Engineer: What is the target?

Analyst: A helix-turn-helix domain-containing protein from Bacillus, possibly just one domain of it. The site is mostly helical, mixing nonpolar patches with polar side chains and several lysines.

Engineer: The target sequence is MSFGSYIKEKRIEKKLSLREAARLSEMSHPYLSQLENGKNSKPSIEIIQKLSKGLGIPNGSLMMAAGYINDPFEYSTNQKKAAEISNIVNASQEDTFNLFKLLNTDVNLYYKDKLLTNEEKEKIKIMLHTLLE

The starting design, a 76-residue minibinder, is SEEDDEGLSPAERKANKEARKRLAYYIRYVKKKLAKIGDPKLYARAIKTLEKNPHLTDFFDPDDVLNILIKEVRKQ

Modelled complex:
């Protein structure tokens, strides 16, 4: 299915006119018409984000329909991992850490120069629960 | 589960609750569509694949998840 056919089908499922869908997606209705008719076959990431917000279509679905995703399993795993890392970076900028979240995030954690394994993280979580309960 | 929400903010607990509801909806949707196909081996393998990969529901709509699962199982 082409990207244009995909977004047209989704718009019709949501019972949106072309004009209403364009308004919600912050674009002109002639431009959305061109997208639906295949005149702009490779939409930019910005256009995909507008469509996702405006039509309530998950970003991954639009990315895949536009041909940006080869492996949706890898995509979803990487996106989840990136979100977890972003949460840690935001917390470090505020000089505040939630130790429980940190031990449960799939990131490299060191004690001195030792890289902690998942098993060691689990043991630390159990010990902290006993100590701090 | 509710025990896994321990130590989370109210907003984080709400997000986890919504994610569990979304996964349950996707499983029900996919089961319904797969039952119409009438292939019990595809049905069992696709549901197992979704349960192992719940993050698909964060990024893809239910019809796309269904197609992703069918394609993955049929490659095997």
């Amino acid at each position: 299915m082409s990207f244009g056919s995909y977004i047209k089908e989704k718009r019709i499922e949501k019972k949106l006119s072309l004009r209403e869908a364009a308004r919600l997606s912050e674009m002109s209705h002639p431009y959305l018409s061109q997208l639906e008719n295949g005149k702009n076959s490779k939409p930019s990431i910005e256009i995909i984000q507008k469509l996702s917000k405006g039509l309530g279509i998950p970003n991954g679905s639009l990315m895949m329909a536009a041909g940006y995703i080869n492996d949706p399993f890898e995509y979803s795993t990487n996106q989840k991992k990136a979100a977890e890392i972003s949460n840690i970076v935001n917390a470090s900028q505020e000089d505040t850490f939630n130790l429980f979240k940190l031990l449960n995030t799939d990131v490299n954690l060191y004690y001195k120069d030792k890289l902690l394994t998942n098993e060691e993280k689990e043991k630390i979580k159990i010990m902290l629960h006993t100590l701090l309960e | 589960s509710e025990e896994d929400d321990e130590g989370l903010s109210p907003a984080e607990r709400k997000a986890n609750k919504e994610a569990r509801k979304r996964l349950a909806y996707y499983i029900r949707y996919v089961k319904k569509k797969l039952a119409k196909i009438g292939d019990p081996k595809l049905y069992a393998r696709a549901i197992k694949t979704l349960e192992k990969n719940p993050h698909l529901t964060d990024f893809f709509d239910p019809d796309d998840v269904l197609n992703i699962l069918i394609k993955e199982v049929r490659k095997q």

How do they meet?

Analyst: Binder F59 and F60, where helix 3 runs into a loop, sit against the target stretch from G60 to Q79. Binder D61 and D64 make polar contacts around target Y6, K10 and S61, while several other side chains touch target F73. Every binding verdict rests on a predicted assessment of the interface, so structures and outcomes alike are computed, not measured.

Engineer: With the start as the current lead, what does L56→R + F59→A + D61→P do?

Analyst: It is predicted to bind far worse, with no reliable pose. In the lead, L56 touches target P72 and F73, F59 rests on target Y75, S76 and Q79, and D61 forms a salt bridge with target K10. Losing these side chains together plausibly removes too much support.

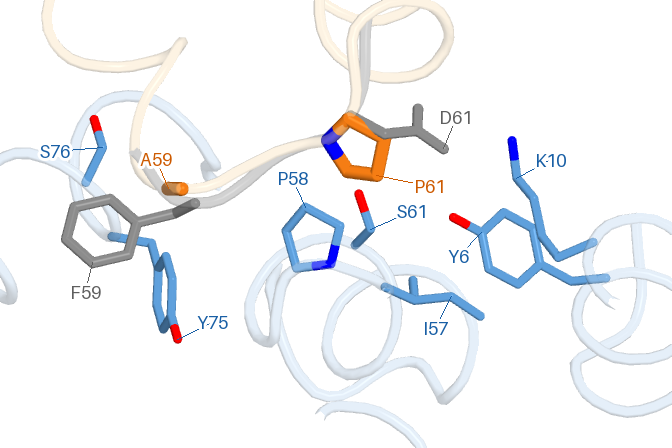
F59→A + D61→P overlaid on the earlier pose near target K10, S61 and Y75, with old side chains gray, new ones orange and target residues blue. Dashes in these pictures mark polar contacts in a single prediction; some don't hold up in repeat predictions, and the text doesn't count them.

Engineer: And F59→H + F60→M?

Analyst: The calculation strongly disfavors it and finds no dependable placement. The original F60 ring touches target G60, S61, M64, I69, P72 and Y75. Flexible methionine and a more polar histidine may be poor stand-ins for the paired phenylalanines.

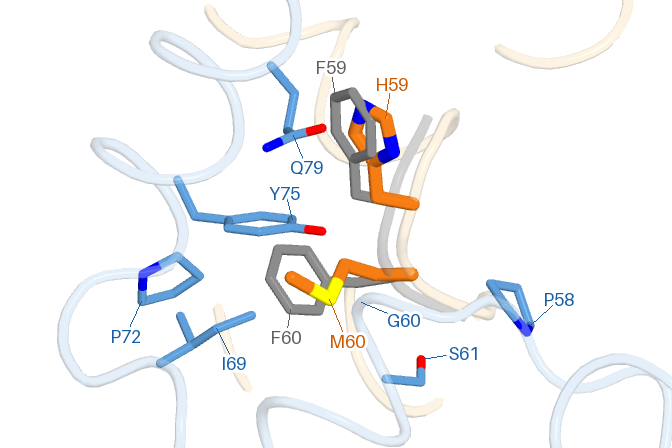
F59→H + F60→M beside target G60, P72 and Y75.

Engineer: What about L8→I + F59→L + F60→L?

Analyst: This mutant is a poorer predicted binder. L59 keeps the backbone hydrogen bonds to target G60 and S61, but L60 no longer reaches target I69, P72 or Y75, suggesting that greasiness alone cannot replace the ring. Neither residue at binder position 8 makes a lasting contact.

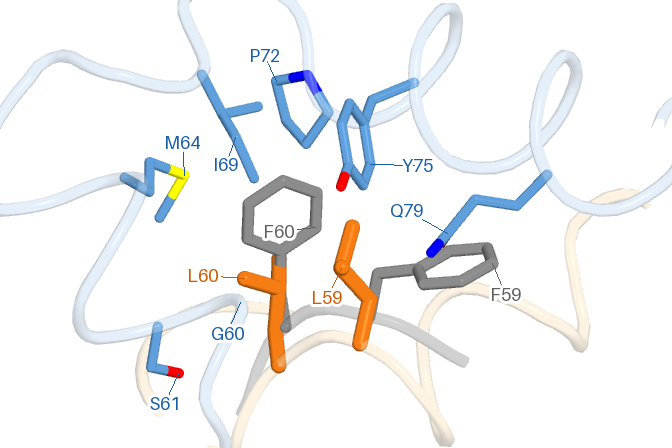
F59→L + F60→L with target M64, I69, P72 and Y75.

Engineer: How does F60→L + D61→P fare?

Analyst: It is predicted to be severely damaging, and its pose is uncertain. Besides giving up the ring, it trades an aspartate that pairs with target K10 and hydrogen-bonds to target S61 for proline, which has neither charge nor a backbone NH.

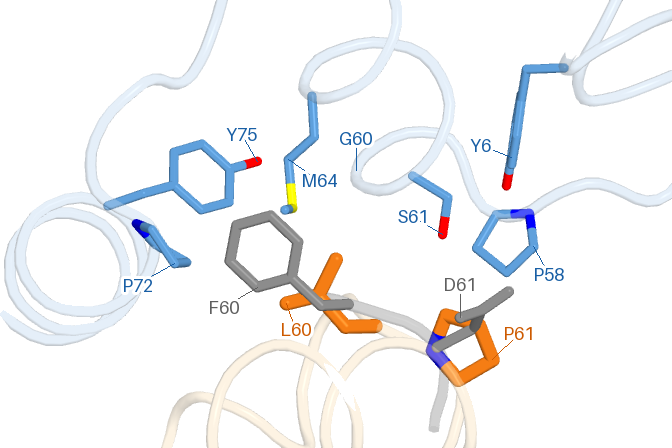
F60→L + D61→P near target P58, S61 and M64.

Engineer: Take E12→A + L56→H.

Analyst: That is expected to reduce affinity. A12 loses the salt bridge to target K101. In helix 3, H56 stays on target F73 and hydrogen-bonds to target S76, but leaves P72. Elsewhere, binder F59 loses target Y75, and the new polar contacts apparently do not compensate.

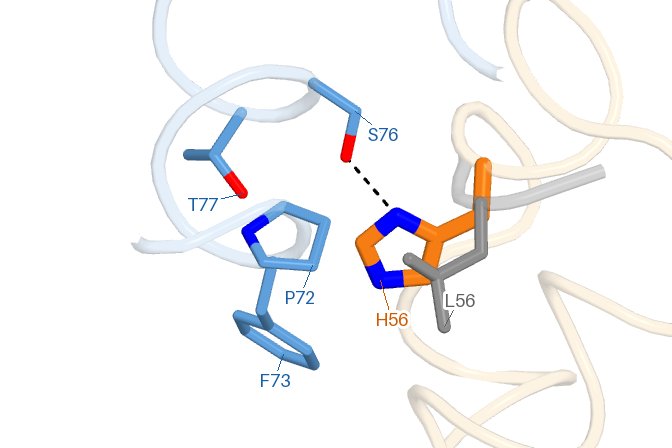
L56→H next to target P72, F73 and S76.

Engineer: What happens with F59→S + F60→M + E72→R?

Analyst: It is a much poorer predicted binder. S59 retains the backbone hydrogen bonds but gives up target S76 and Q79, while M60 loses target S61, M64 and I69. R72 still touches target F73. The backbone bonds seem insufficient without bulk around them.

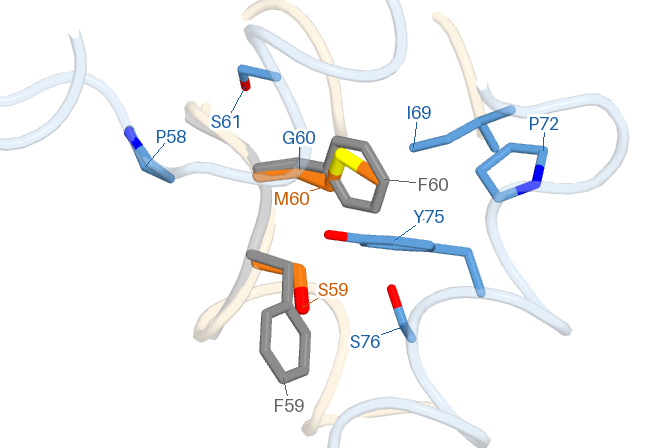
F59→S + F60→M among target G60, S61, I69 and Y75.

Engineer: And H55→N + D61→E?

Analyst: The pair is predicted to bind better and becomes the current lead. N55, in helix 3, keeps target K80 and adds S76. E61 preserves the aspartate's contacts with target K10, P58 and S61. Its extra length may suit reaching the lysine, but neither substitution can be credited alone.

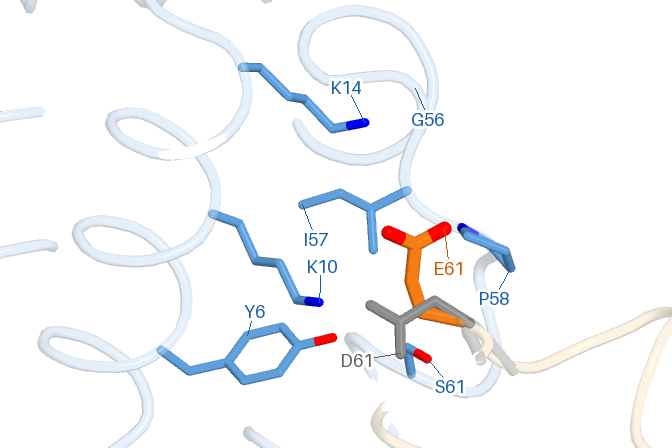
D61→E facing target K10, K14, P58 and S61.

Engineer: From there, F60→H + E61→L + D64→G?

Analyst: A large drop in affinity is expected, with no trustworthy pose. Leucine cannot pair with target K10, and histidine makes the central ring more polar. Glycine removes the helix 4 carboxylate that hydrogen-bonds to target Y6 and S61, and may also loosen that helix.

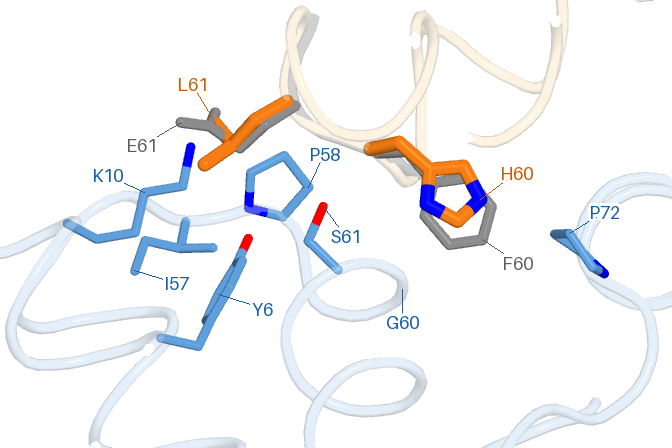
F60→H + E61→L overlaid on the earlier pose near target K10, G60 and P72.

Engineer: What of N55→L + F60→V + D63→E?

Analyst: This is heavily disfavored by the calculation, which cannot place it with confidence. In the lead, D63 pairs with target K10 close to the like-charged target E13, and N55 touches target S76 and K80. Glutamate keeps the charge, so short valine replacing the broad ring is my main suspect, though unproven.

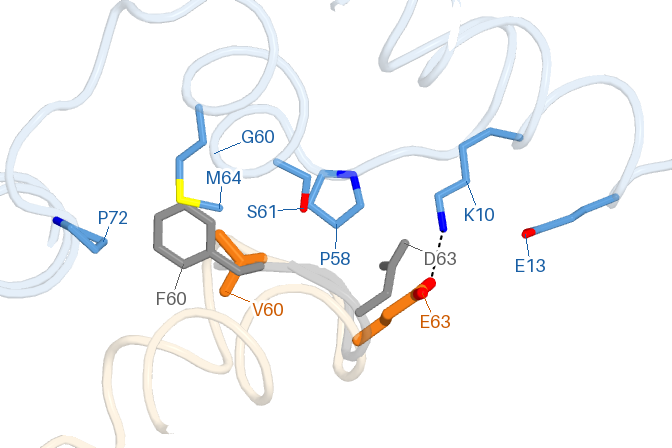
F60→V + D63→E near target K10, E13 and M64.

Engineer: How about N55→M + I68→M?

Analyst: The mutant is predicted to bind worse. M68, in helix 4, touches target M64, P72 and F73 just as isoleucine does. M55 keeps target S76 but loses K80, and binder D58 loses its salt bridge to that lysine, which may explain the decline.

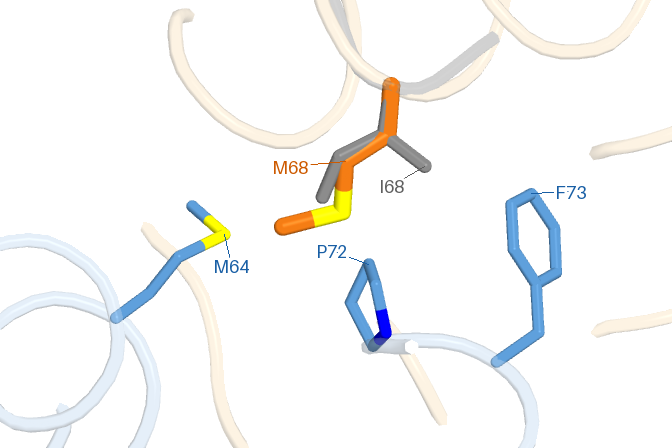
I68→M against target M64, P72 and F73, with the old binder overlaid on the new pose.

Engineer: And L56→H + F60→W + D64→A?

Analyst: It is predicted to be very damaging, and no convincing pose emerges. Tryptophan is aromatic but may be too bulky for the phenylalanine's place. However, alanine also removes the hydrogen bonds to target Y6 and S61, and histidine replaces a nonpolar partner of target P72 and F73.

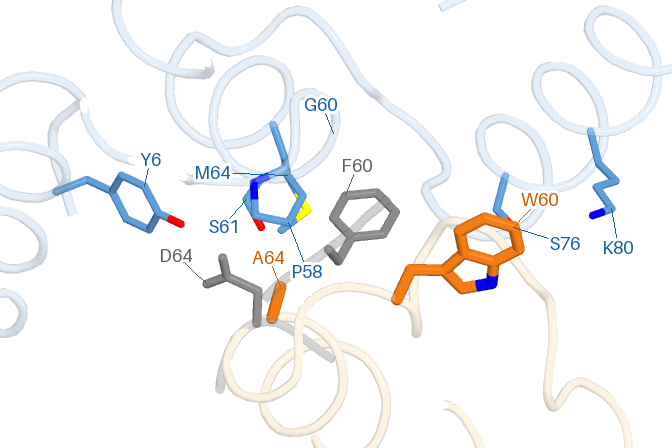
F60→W + D64→A overlaid on the earlier pose near target Y6, S61 and M64.

Engineer: What does E51→K + N55→P + E61→D give?

Analyst: A far poorer predicted binder, without a settled pose. E51, in helix 2, has no stable target contact, N55 touches target S76 and K80, and aspartate at 61 already pairs with target K10 in the starting design. The contacts do not explain so large a loss.

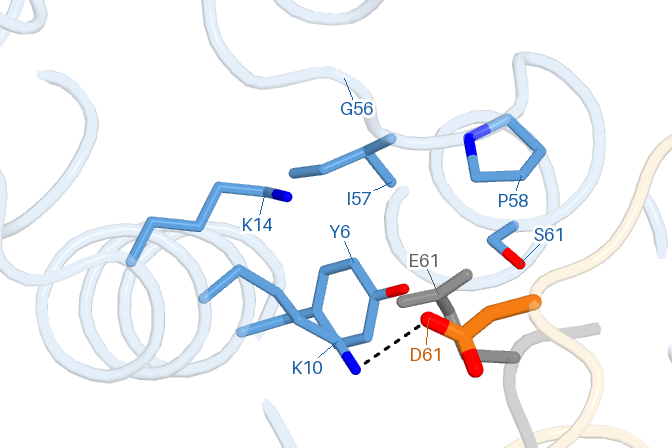
E61→D near target K10, K14 and S61.

Engineer: And N55→P + D58→E?

Analyst: This is favored by the calculation and takes over as the current lead. P55 keeps target S76 and K80, while E58 retains the K80 salt bridge and now also lies against that lysine. Proline may steady helix 3 and glutamate may add reach. Proline alone therefore seems unlikely to explain the previous mutant's loss.

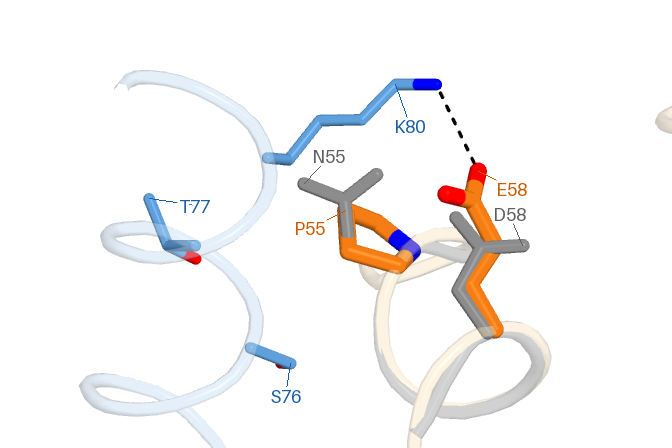
N55→P + D58→E by target S76, T77 and K80, with the old binder overlaid on the new pose.

Engineer: What about L8→D + R45→K + E72→Y?

Analyst: These are expected to enhance affinity, and all are carried into the current lead. Y72 in helix 4 touches target F73, as glutamate does, but a ring plausibly suits that aromatic partner better. D8 gives up the leucine's contact with target F100, and binder position 45 stays unengaged. No substitution is isolated.

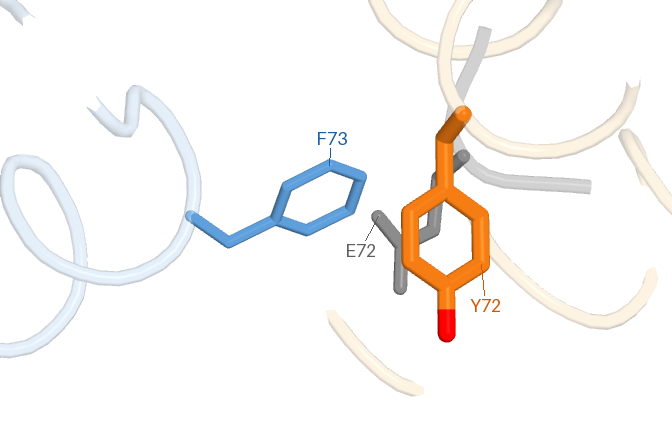
E72→Y beside target F73.

Engineer: How does E61→W + D64→S do?

Analyst: It is predicted to bind much worse, with its placement unresolved. E61 in the lead pairs with both target K10 and K14, which tryptophan cannot do. Serine may be too short to reproduce the aspartate's hydrogen bonds to target Y6 and S61.

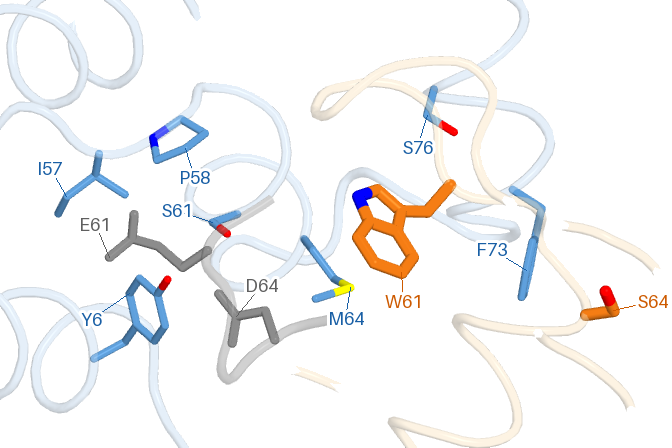
E61→W + D64→S overlaid on the earlier pose near target Y6, P58 and S61.

Engineer: And P55→D + F60→K + D64→Q?

Analyst: The calculation disfavors it sharply and yields no credible pose. Lysine would bring a charge into the ring's largely nonpolar surroundings, probably at a cost. The mutant also replaces the proline against target S76 and K80 and neutralizes the carboxylate facing target Y6.

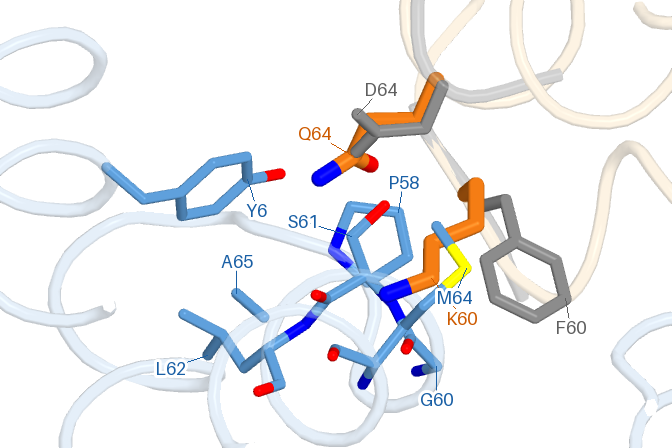
F60→K + D64→Q overlaid on the earlier pose near target Y6, G60 and M64.

Engineer: What happens with E58→T + D64→E?

Analyst: Affinity is expected to fall. T58 loses target K80 and only grazes target P58. E64 keeps its hydrogen bonds to target Y6 and S61, but binder E61 and D63 both lose their salt bridges to target K10. The longer side chain may be nudging its neighbours away.

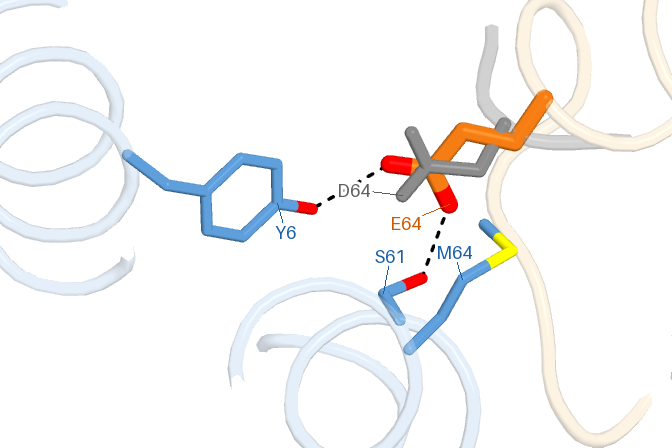
D64→E with target Y6, S61 and M64.

Engineer: And E12→R + F60→L?

Analyst: That is predicted to be highly damaging. L60 touches only target G60, and binder F59 loses target Y75, again suggesting that leucine underfills the site. R12, in helix 1, loses contact with target K101, whose charge it now shares.

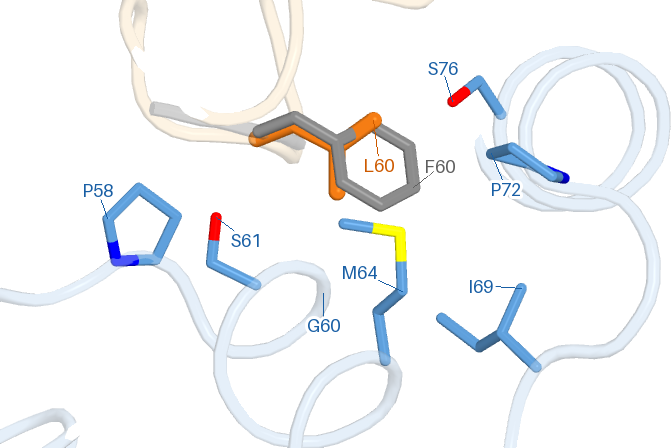
F60→L among target G60, M64, I69 and P72.

Engineer: What about D4→K + E12→M?

Analyst: It is a far poorer predicted binder. Binder position 4 has no persistent contact before or after, while M12 loses target K101. The pose shifts, taking binder T49 and N53 off target F73 and bringing P55 onto it. E12 may help anchor the binder, but the contacts do not show why it moves.

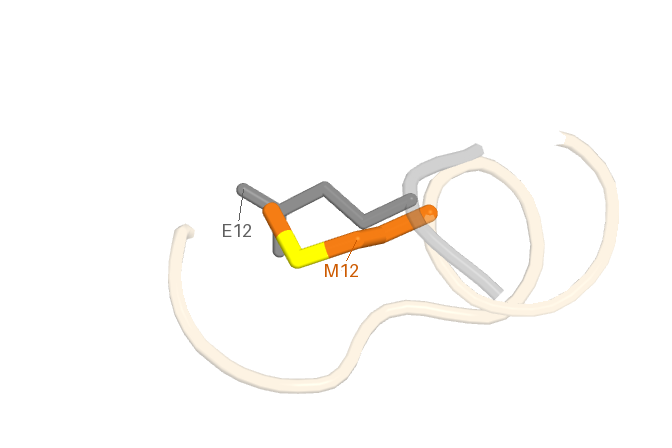
E12→M with the old binder overlaid on the new pose and no target residue near enough to draw.

Engineer: Which design comes out best overall?

Analyst: The one carrying L8→D + R45→K + H55→P + D58→E + D61→E + E72→Y. It is predicted to bind far better than the start, with a confidently modelled interface.

Its sequence is SEEDDEGDSPAERKANKEARKRLAYYIRYVKKKLAKIGDPKLYAKAIKTLEKNPPLTEFFEPDDVLNILIKYVRKQ

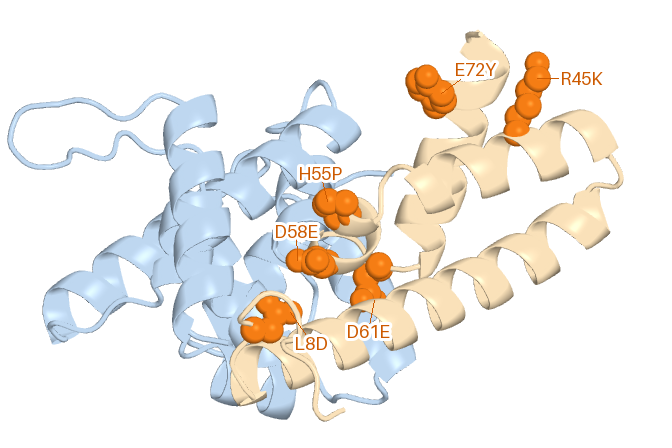
The final complex, with the target pale blue, the binder pale orange and side chains that differ from the start as orange spheres.

Engineer: So what does this target want from a binder?

Analyst: The predictions favor phenylalanines at binder positions 59 and 60, the first hydrogen-bonding through its backbone to target G60 and S61, the second spanning target M64, I69, P72 and Y75. Around them they favor acids: E58 for target K80, E61 for target K10 and K14, D63 for target K10, a short D64 for target Y6 and S61, and E12 near target K101. Compact P55 suits target S76 and K80, while L56, I68 and Y72 give target F73 nonpolar or aromatic partners.

They argue against replacing either phenylalanine, stripping those acids or lengthening D64. Every mutant that alters binder F60, D64 or E12 is predicted to bind worse, though substitutions always come in combination, so each position's share remains an inference.